# Nanobody variants against an RNA polymerase sigma-70 region 4 domain-containing protein

Target, an RNA polymerase sigma-70 region 4 domain-containing protein: MTAKERLKELKPLFALMALFEEQRDKDIKLMNAFRNPKLLKGIEEGTAKQLLYLGEKRDKRLAMIATLQDDKQIAVIKARYVEGLSWDEIPDQFGYSRNTVFKLHREALKVLDEQEECHS

Starting nanobody, numbered sequentially along the chain: QVQLVESGGGSVQAGGSLRLSCAASGNTSNILAMGWFRQGPGKEREGVASIDTGDGDAYYTDSVKGRFTISQDNAKNTIYLQMNSLKPEDTAMYFCAGFGRLLLSENLPLFRFYWGRGTQVTVSS

This is the structural model for those sequences.
């Protein structure tokens, strides 16, 4: 799995975690109205387990970004994969040319791909 | 999917009785609890009674204790609400609810509430 493929998972992970938190809050409210305390604990524990699993996957991808040593590379990767900015928005945010953004992105991915090969 | 179908609603004079039924169908093996909510005119929806389908433990809101009894049949796919000593303030749309476990994949269990469409109960003085 390439570094780009792993980074692309961040936005779906953020969205899915937010969905589980919202669903947990709804389920707790309804289960309190149902007056069933045994199942309330099951909802809380089951959701916490899922959020922990997803949070570990998120944190592993975020830690990849932290291994970059070039601040400009970090900024471009975060803008694309954490903040979700388009390729048209990133140049304006940093005052870079589009070509500079693509160069930084390509170089960052190359560094991250080389790190994954060393760890496999 | 789970589908819930209520029946047994209607009109009755104060002091009377009604029995509501809720039949569950579809993928019912993961239902953990079933019960009833109600919503009266100009009021927020409130829980009425619930039953744990595994051990049969029943729970009631205070305003119906001693008057209403929730039960399930031996197959655990149908619950009943016996409503005795009905009062005008019991007038509401009664909704069956179910709570179940739904697996999206082997590693991602989800929980879900299921709702019936409701049955009207009207208690006249």
């Amino acid at each position: 799995m390439t570094a780009k493929e792993r980074l692309k998972e961040l936005k779906p992970l953020f969205a899915l975690m937010a969905l589980f938190e919202e669903q947990r809050d709804k389920d707790i409210k309804l289960m309190n109205a149902f007056r069933n305390p045994k199942l309330l604990k099951g909802i809380e524990e089951g959701t916490a387990k899922q959020l922990l699993y997803l949070g570990e996957k998120r944190d592993k991808r975020l830690a990849m970004i932290a291994t970059l040593q070039d601040d400009k590379q970090i900024a471009v990767i975060k803008a694309r994969y954490v903040e979700g900015l388009s390729w048209d928005e990133i140049p304006d945010q940093f005052g870079y040319s589009r070509n500079t953004v693509f160069k930084l992105h390509r170089e960052a991915l190359k560094v991250l791909d080389e790190q994954e090969e060393c760890h496999s | 999917q789970v589908q819930l179908v209520e029946s047994g609603g209607g009109s009755v004079q104060a002091g009377g009785s009604l029995r509501l039924s809720c039949a569950a169908s579809g993928n019912t093996s993961n239902i953990l609890a079933m019960g009833w909510f109600r919503q009266g005119p100009g009021k927020e929806r409130e829980g009425v009674a619930s039953i744990d389908t595994g051990d049969g433990d029943a729970y009631y809101t205070d305003s119906v204790k001693g008057r209403f009894t929730i039960s399930q049949d031996n197959a655990k796919n149908t619950i009943y609400l016996q409503m005795n000593s009905l009062k005008p303030e019991d007038t509401a749309m009664y909704f069956c609810a179910g709570f179940g476990r739904l697996l999206l994949s082997e590693n991602l269990p989800l929980f879900r509430f299921y709702w019936g469409r409701g049955t009207q109960v009207t208690v006249s003085s």

All structures and binding changes described here are computational predictions, not measurements.

## D to F at position 52, A to D at 97 and N to D at 107

With these three swaps in CDR2 and CDR3, the binder is predicted to bind the target less avidly. Neither the starting design nor the variant docks reliably, so contacts cannot explain the decline. The starting design remains the current lead.

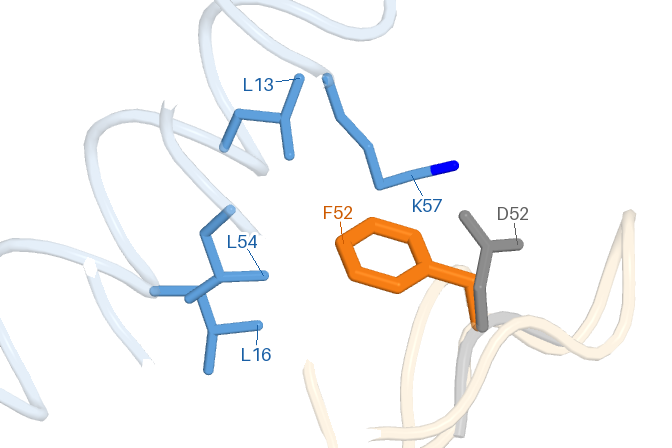
D to F at position 52 near target L13, L16, L54 and K57, with the old binder overlaid on the new pose; old side chains are gray, new ones orange and target residues blue. Here and below, any dashes link polar atoms that lie close in one sampled model; some don't hold up in repeat predictions, and the text doesn't count them.

## L to V at position 32

For the L to V variant, the interface is predicted to bind about the same. This CDR1 side chain becomes shorter, but placement on the target stays uncertain, and the swap is not kept.

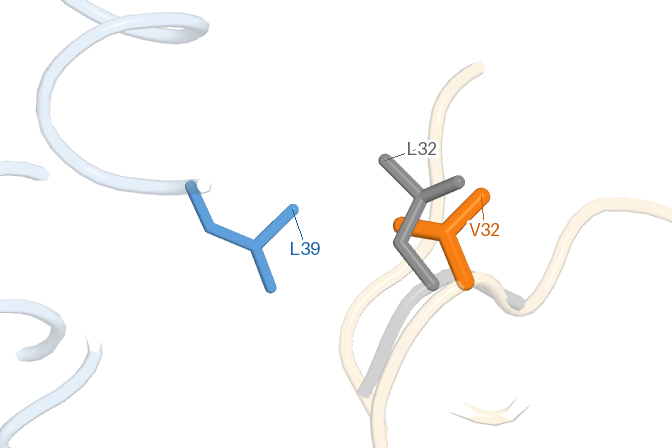
L to V at position 32, with target L39.

## Y to A at position 59

The Y to A variant, modelled with the target, is seemingly no different as a binder. With no dependable pose before or after, this says little about what the CDR2 ring could contribute. Y59 stays.

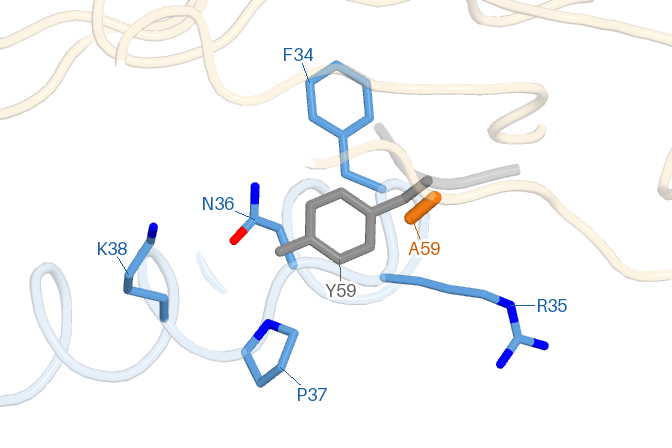
Y to A at position 59, with target residues F34 through K38.

## N to R at position 107

With N to R, the binder is predicted to bind more avidly. A credible pose emerges, in which this CDR3 arginine lies against target Y53. Its long chain and flat, charged tip plausibly suit an aromatic ring better than the short asparagine does. This variant becomes the current lead.

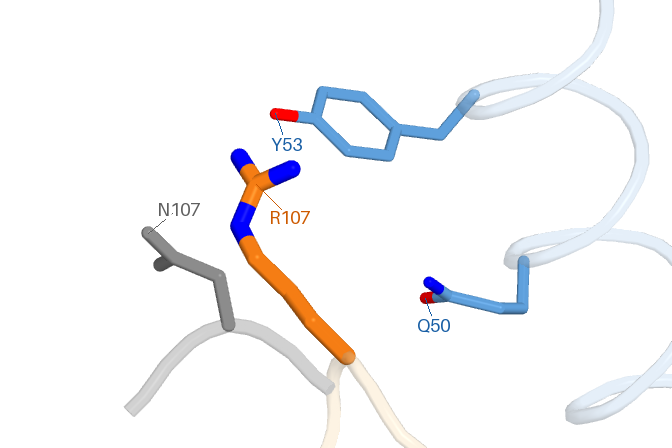
N to R at position 107, with target Q50 and Y53.

## F to Y at position 99

For the F to Y variant, predicted binding is worse. In the current lead, F99 of CDR3 nestles against target M31, L39 and I43, whereas the variant has no reliable pose. An added hydroxyl may be costly to bury among these nonpolar side chains, and F99 is retained.

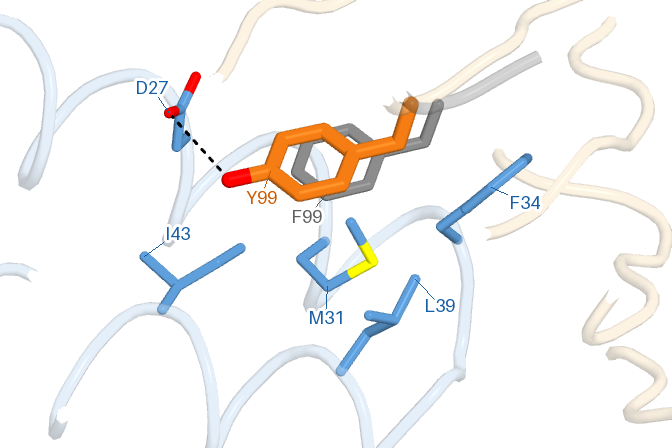
F to Y at position 99, with target M31, L39 and I43 among the residues drawn.

## I to Y at position 51

The modelled I to Y variant is seemingly a weaker binder. I51 in CDR2 only grazes target N36, which hardly explains why docking becomes uncertain. The larger ring might disturb the nanobody's own packing. I51 stays.

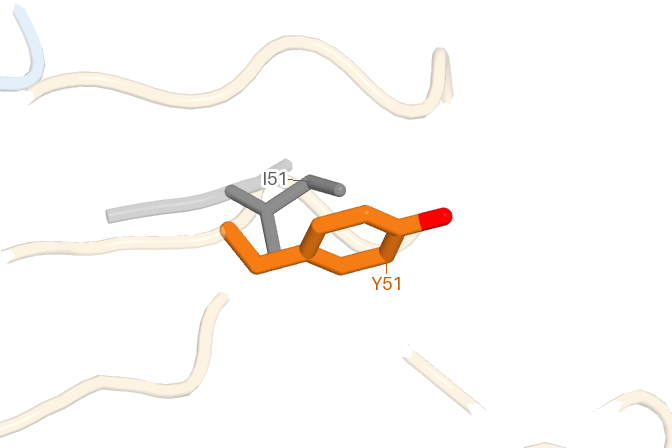
I to Y at position 51, with no target residue close enough to draw.

## L to V at position 108

With L to V, the binder is expected to bind less avidly. L108 in CDR3 rests on target F20, and the variant loses its well-defined placement. Valine is also hydrophobic but may be too short to cover the ring, and the swap is dropped.

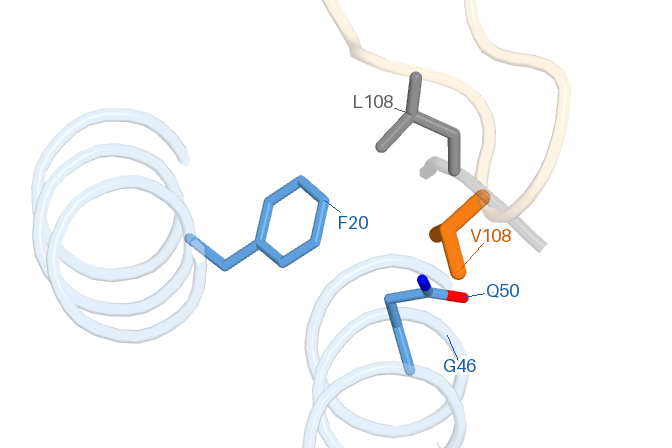
L to V at position 108, overlaid on the earlier pose, with target F20, G46 and Q50.

## S to T at position 50

For the S to T variant, predicted binding is far worse. S50 in CDR2 sits against target F34 and hydrogen-bonds to its backbone, while the variant cannot be placed with confidence. Threonine keeps the hydroxyl, so its extra methyl group may be crowding a tight site. S50 is retained.

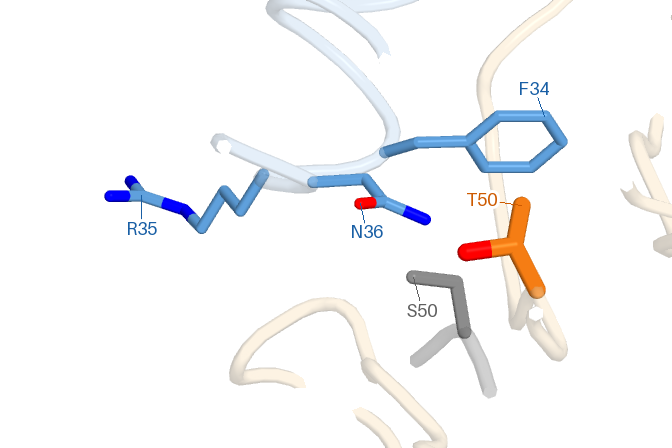
S to T at position 50, with target F34, R35 and N36.

## L to V at position 110

The L to V variant is, as modelled, a much weaker binder. Like its CDR3 neighbour L108, L110 contacts target F20, and shortening it again leaves no trustworthy pose. This patch appears to need reach as well as hydrophobicity. The current lead stands.

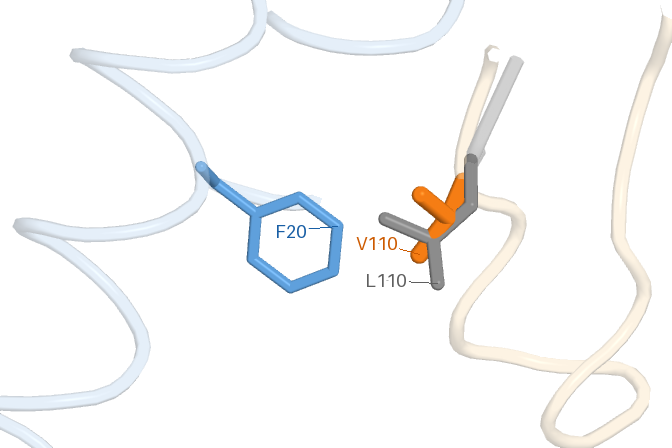
L to V at position 110, with target F20.

## P to F at position 109

With P to F, the binder is expected to bind far more avidly. The CDR3 proline touches target F20, G46 and Q50. Phenylalanine keeps only Q50, but also hydrogen-bonds to it through the binder's backbone. Nearby, binder L104 gains contact with target F20, L108 with target L54, and L110 with target Q23.

Removing proline frees a backbone NH and relaxes the loop, which may matter as much as the new ring. This variant becomes the current lead.

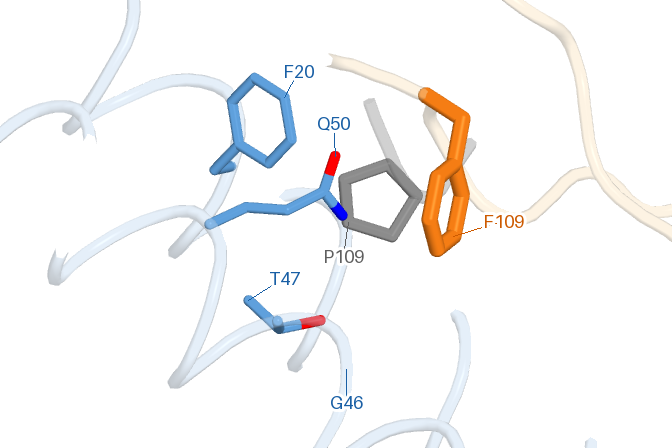
P to F at position 109, with target F20, G46, T47 and Q50.

## R to L at position 101, R to N at 107 and F to P at 109

For this triple CDR3 variant, predicted binding is far worse. Binder R101 has no persistent target contact, but the other swaps remove R107 from target Y53 and F109 from target Q50, and docking becomes unreliable. Undoing two earlier gains probably accounts for the drop, although an effect at 101 cannot be excluded. None is kept.

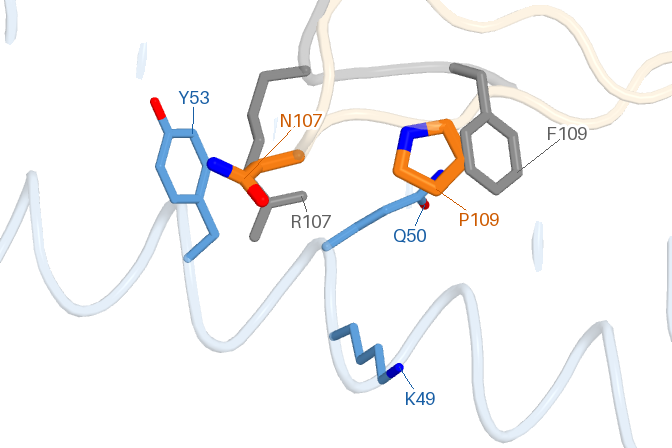
F to P at position 109 and R to N at 107, with target K49, Q50 and Y53.

## L to R at position 102

The modelled L to R variant is seemingly no different as a binder. Neither side chain at this CDR3 position engages the target consistently, which may be why a new charge is tolerated. L102 stays.

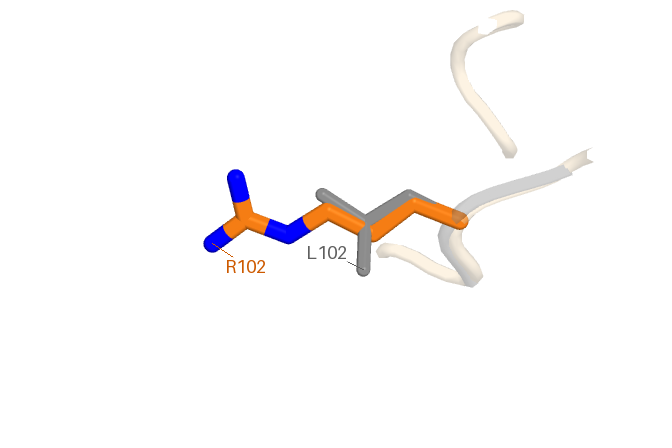
L to R at position 102, with no target residue close enough to draw.

## Y to L at position 59, L to W at 104 and F to A at 113

With these three swaps, the binder is expected to bind far less avidly. In the current lead, Y59 of CDR2 covers the target's R35 and N36 loop and adjoining P37. In CDR3, L104 meets target F20, and F113 meets target L30, M31 and F34.

The variant has no dependable pose. Lost aromatic surface or crowding by tryptophan could each contribute, but their effects cannot be separated. All three swaps are dropped.

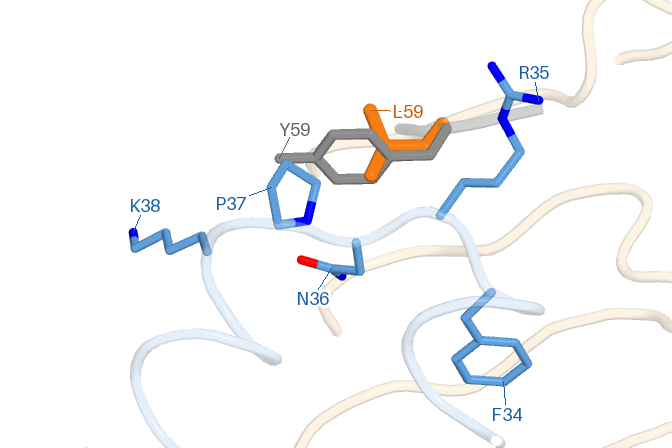
Y to L at position 59, with target residues F34 through K38.

## A to T at position 58, L to P at 103 and R to A at 112

For this variant, the interface is predicted to bind better. Positions 58 in CDR2 and 103 in CDR3 make no lasting target contact before or after. R112 in CDR3 makes none either, but A112 brushes target Q23 and D27, and binder F99 now reaches D27.

A smaller side chain or a stiffer loop might let CDR3 settle closer, though no single swap can be credited. All three enter the current lead.

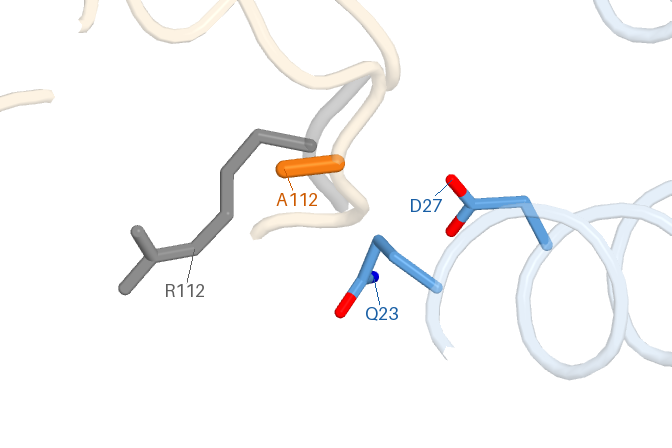
R to A at position 112, with target Q23 and D27.

## L to D at position 110

The modelled L to D variant is seemingly a much weaker binder. L110 lies against target L19, F20 and Q23, whereas aspartate only skims Q23. Binder F109 gains target G46, but binder L104 loses target F20, and binder F111 loses target G42 and G46.

Together with the valine result, this suggests that position 110 needs a side chain both long and nonpolar. L110 is retained.

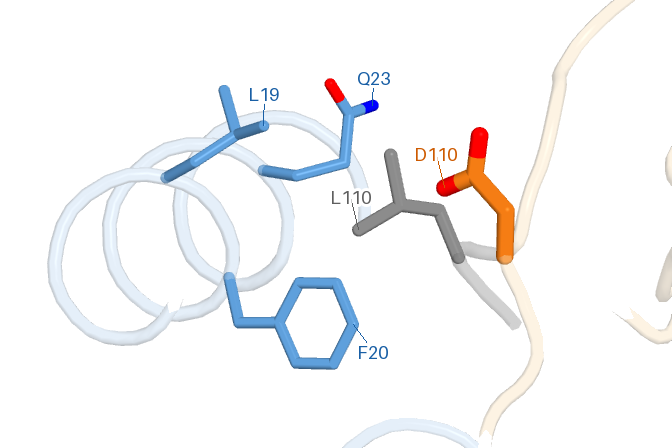
L to D at position 110, with target L19, F20 and Q23.

## L to S at position 104

With L to S, the binder is predicted to bind far less avidly. Leucine contacts target F20, while the small, polar serine holds no stable contact. Binder L108 also loses target F20 and Y53, and binder F109 trades its packing against target Q50 for G46 and K49. L104 therefore appears to help seat the surrounding CDR3 loop, and it stays.

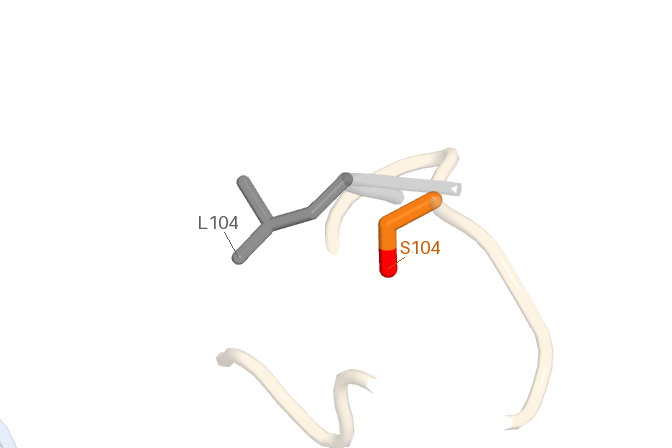
L to S at position 104, with the old binder overlaid on the new pose and no target residue close enough to draw.

## G to D at position 35

For the G to D variant, predicted binding is about the same. In CDR1, aspartate presses against target F34, which glycine only grazes. Binder Y59 gains contact with F34 and a hydrogen bond to target N36. However, binder D52 loses its hydrogen bond to N36, binder F37 loses target A33, and binder A97 loses F34. These changes may cancel, and the swap is not kept.

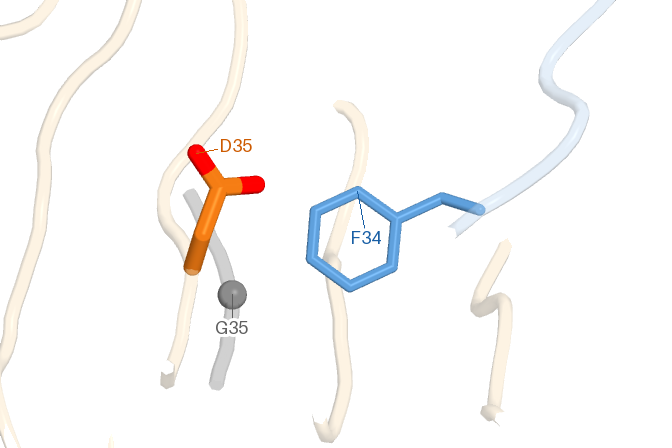
G to D at position 35, with target F34.

## The final design and what the target favors

The best design overall carries A to T at position 58, L to P at 103, N to R at 107, P to F at 109 and R to A at 112. It is predicted to bind far better than the start, with moderate confidence in the modelled interface.

Final sequence: QVQLVESGGGSVQAGGSLRLSCAASGNTSNILAMGWFRQGPGKEREGVASIDTGDGDTYYTDSVKGRFTISQDNAKNTIYLQMNSLKPEDTAMYFCAGFGRLPLSERLFLFAFYWGRGTQVTVSS

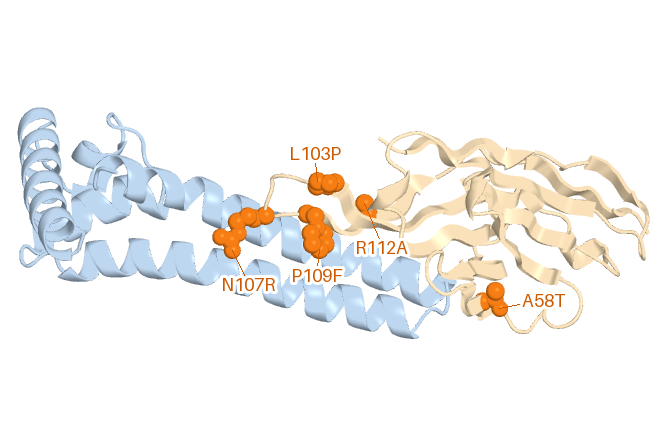
The final complex, with the target pale blue, the binder pale orange and side chains that differ from the start as orange spheres.

The predictions favor a largely hydrophobic CDR3 laid across the target's helices. Binder L104, L108 and L110 gather around target F20, and each is preferred to the smaller replacements tried. Arginine suits position 107 beside target Y53, and phenylalanine outperforms proline at 109, where the backbone bonds to target Q50. Binder F99 meets target M31 and I43, with F111 and F113 extending the aromatic coverage.

Around target F34, the predictions favor a small serine at binder position 50, accompanied by F37 and A97. Nearby, binder Y59 covers target N36 and P37, and binder D52, D55 and D57 form salt bridges with target K38, although these acidic residues are not tested individually.

The swaps to avoid, by these predictions, are those that shorten the leucines around target F20 or make them polar, add a hydroxyl at binder position 99, add bulk at 50 or 51, or restore proline at 109.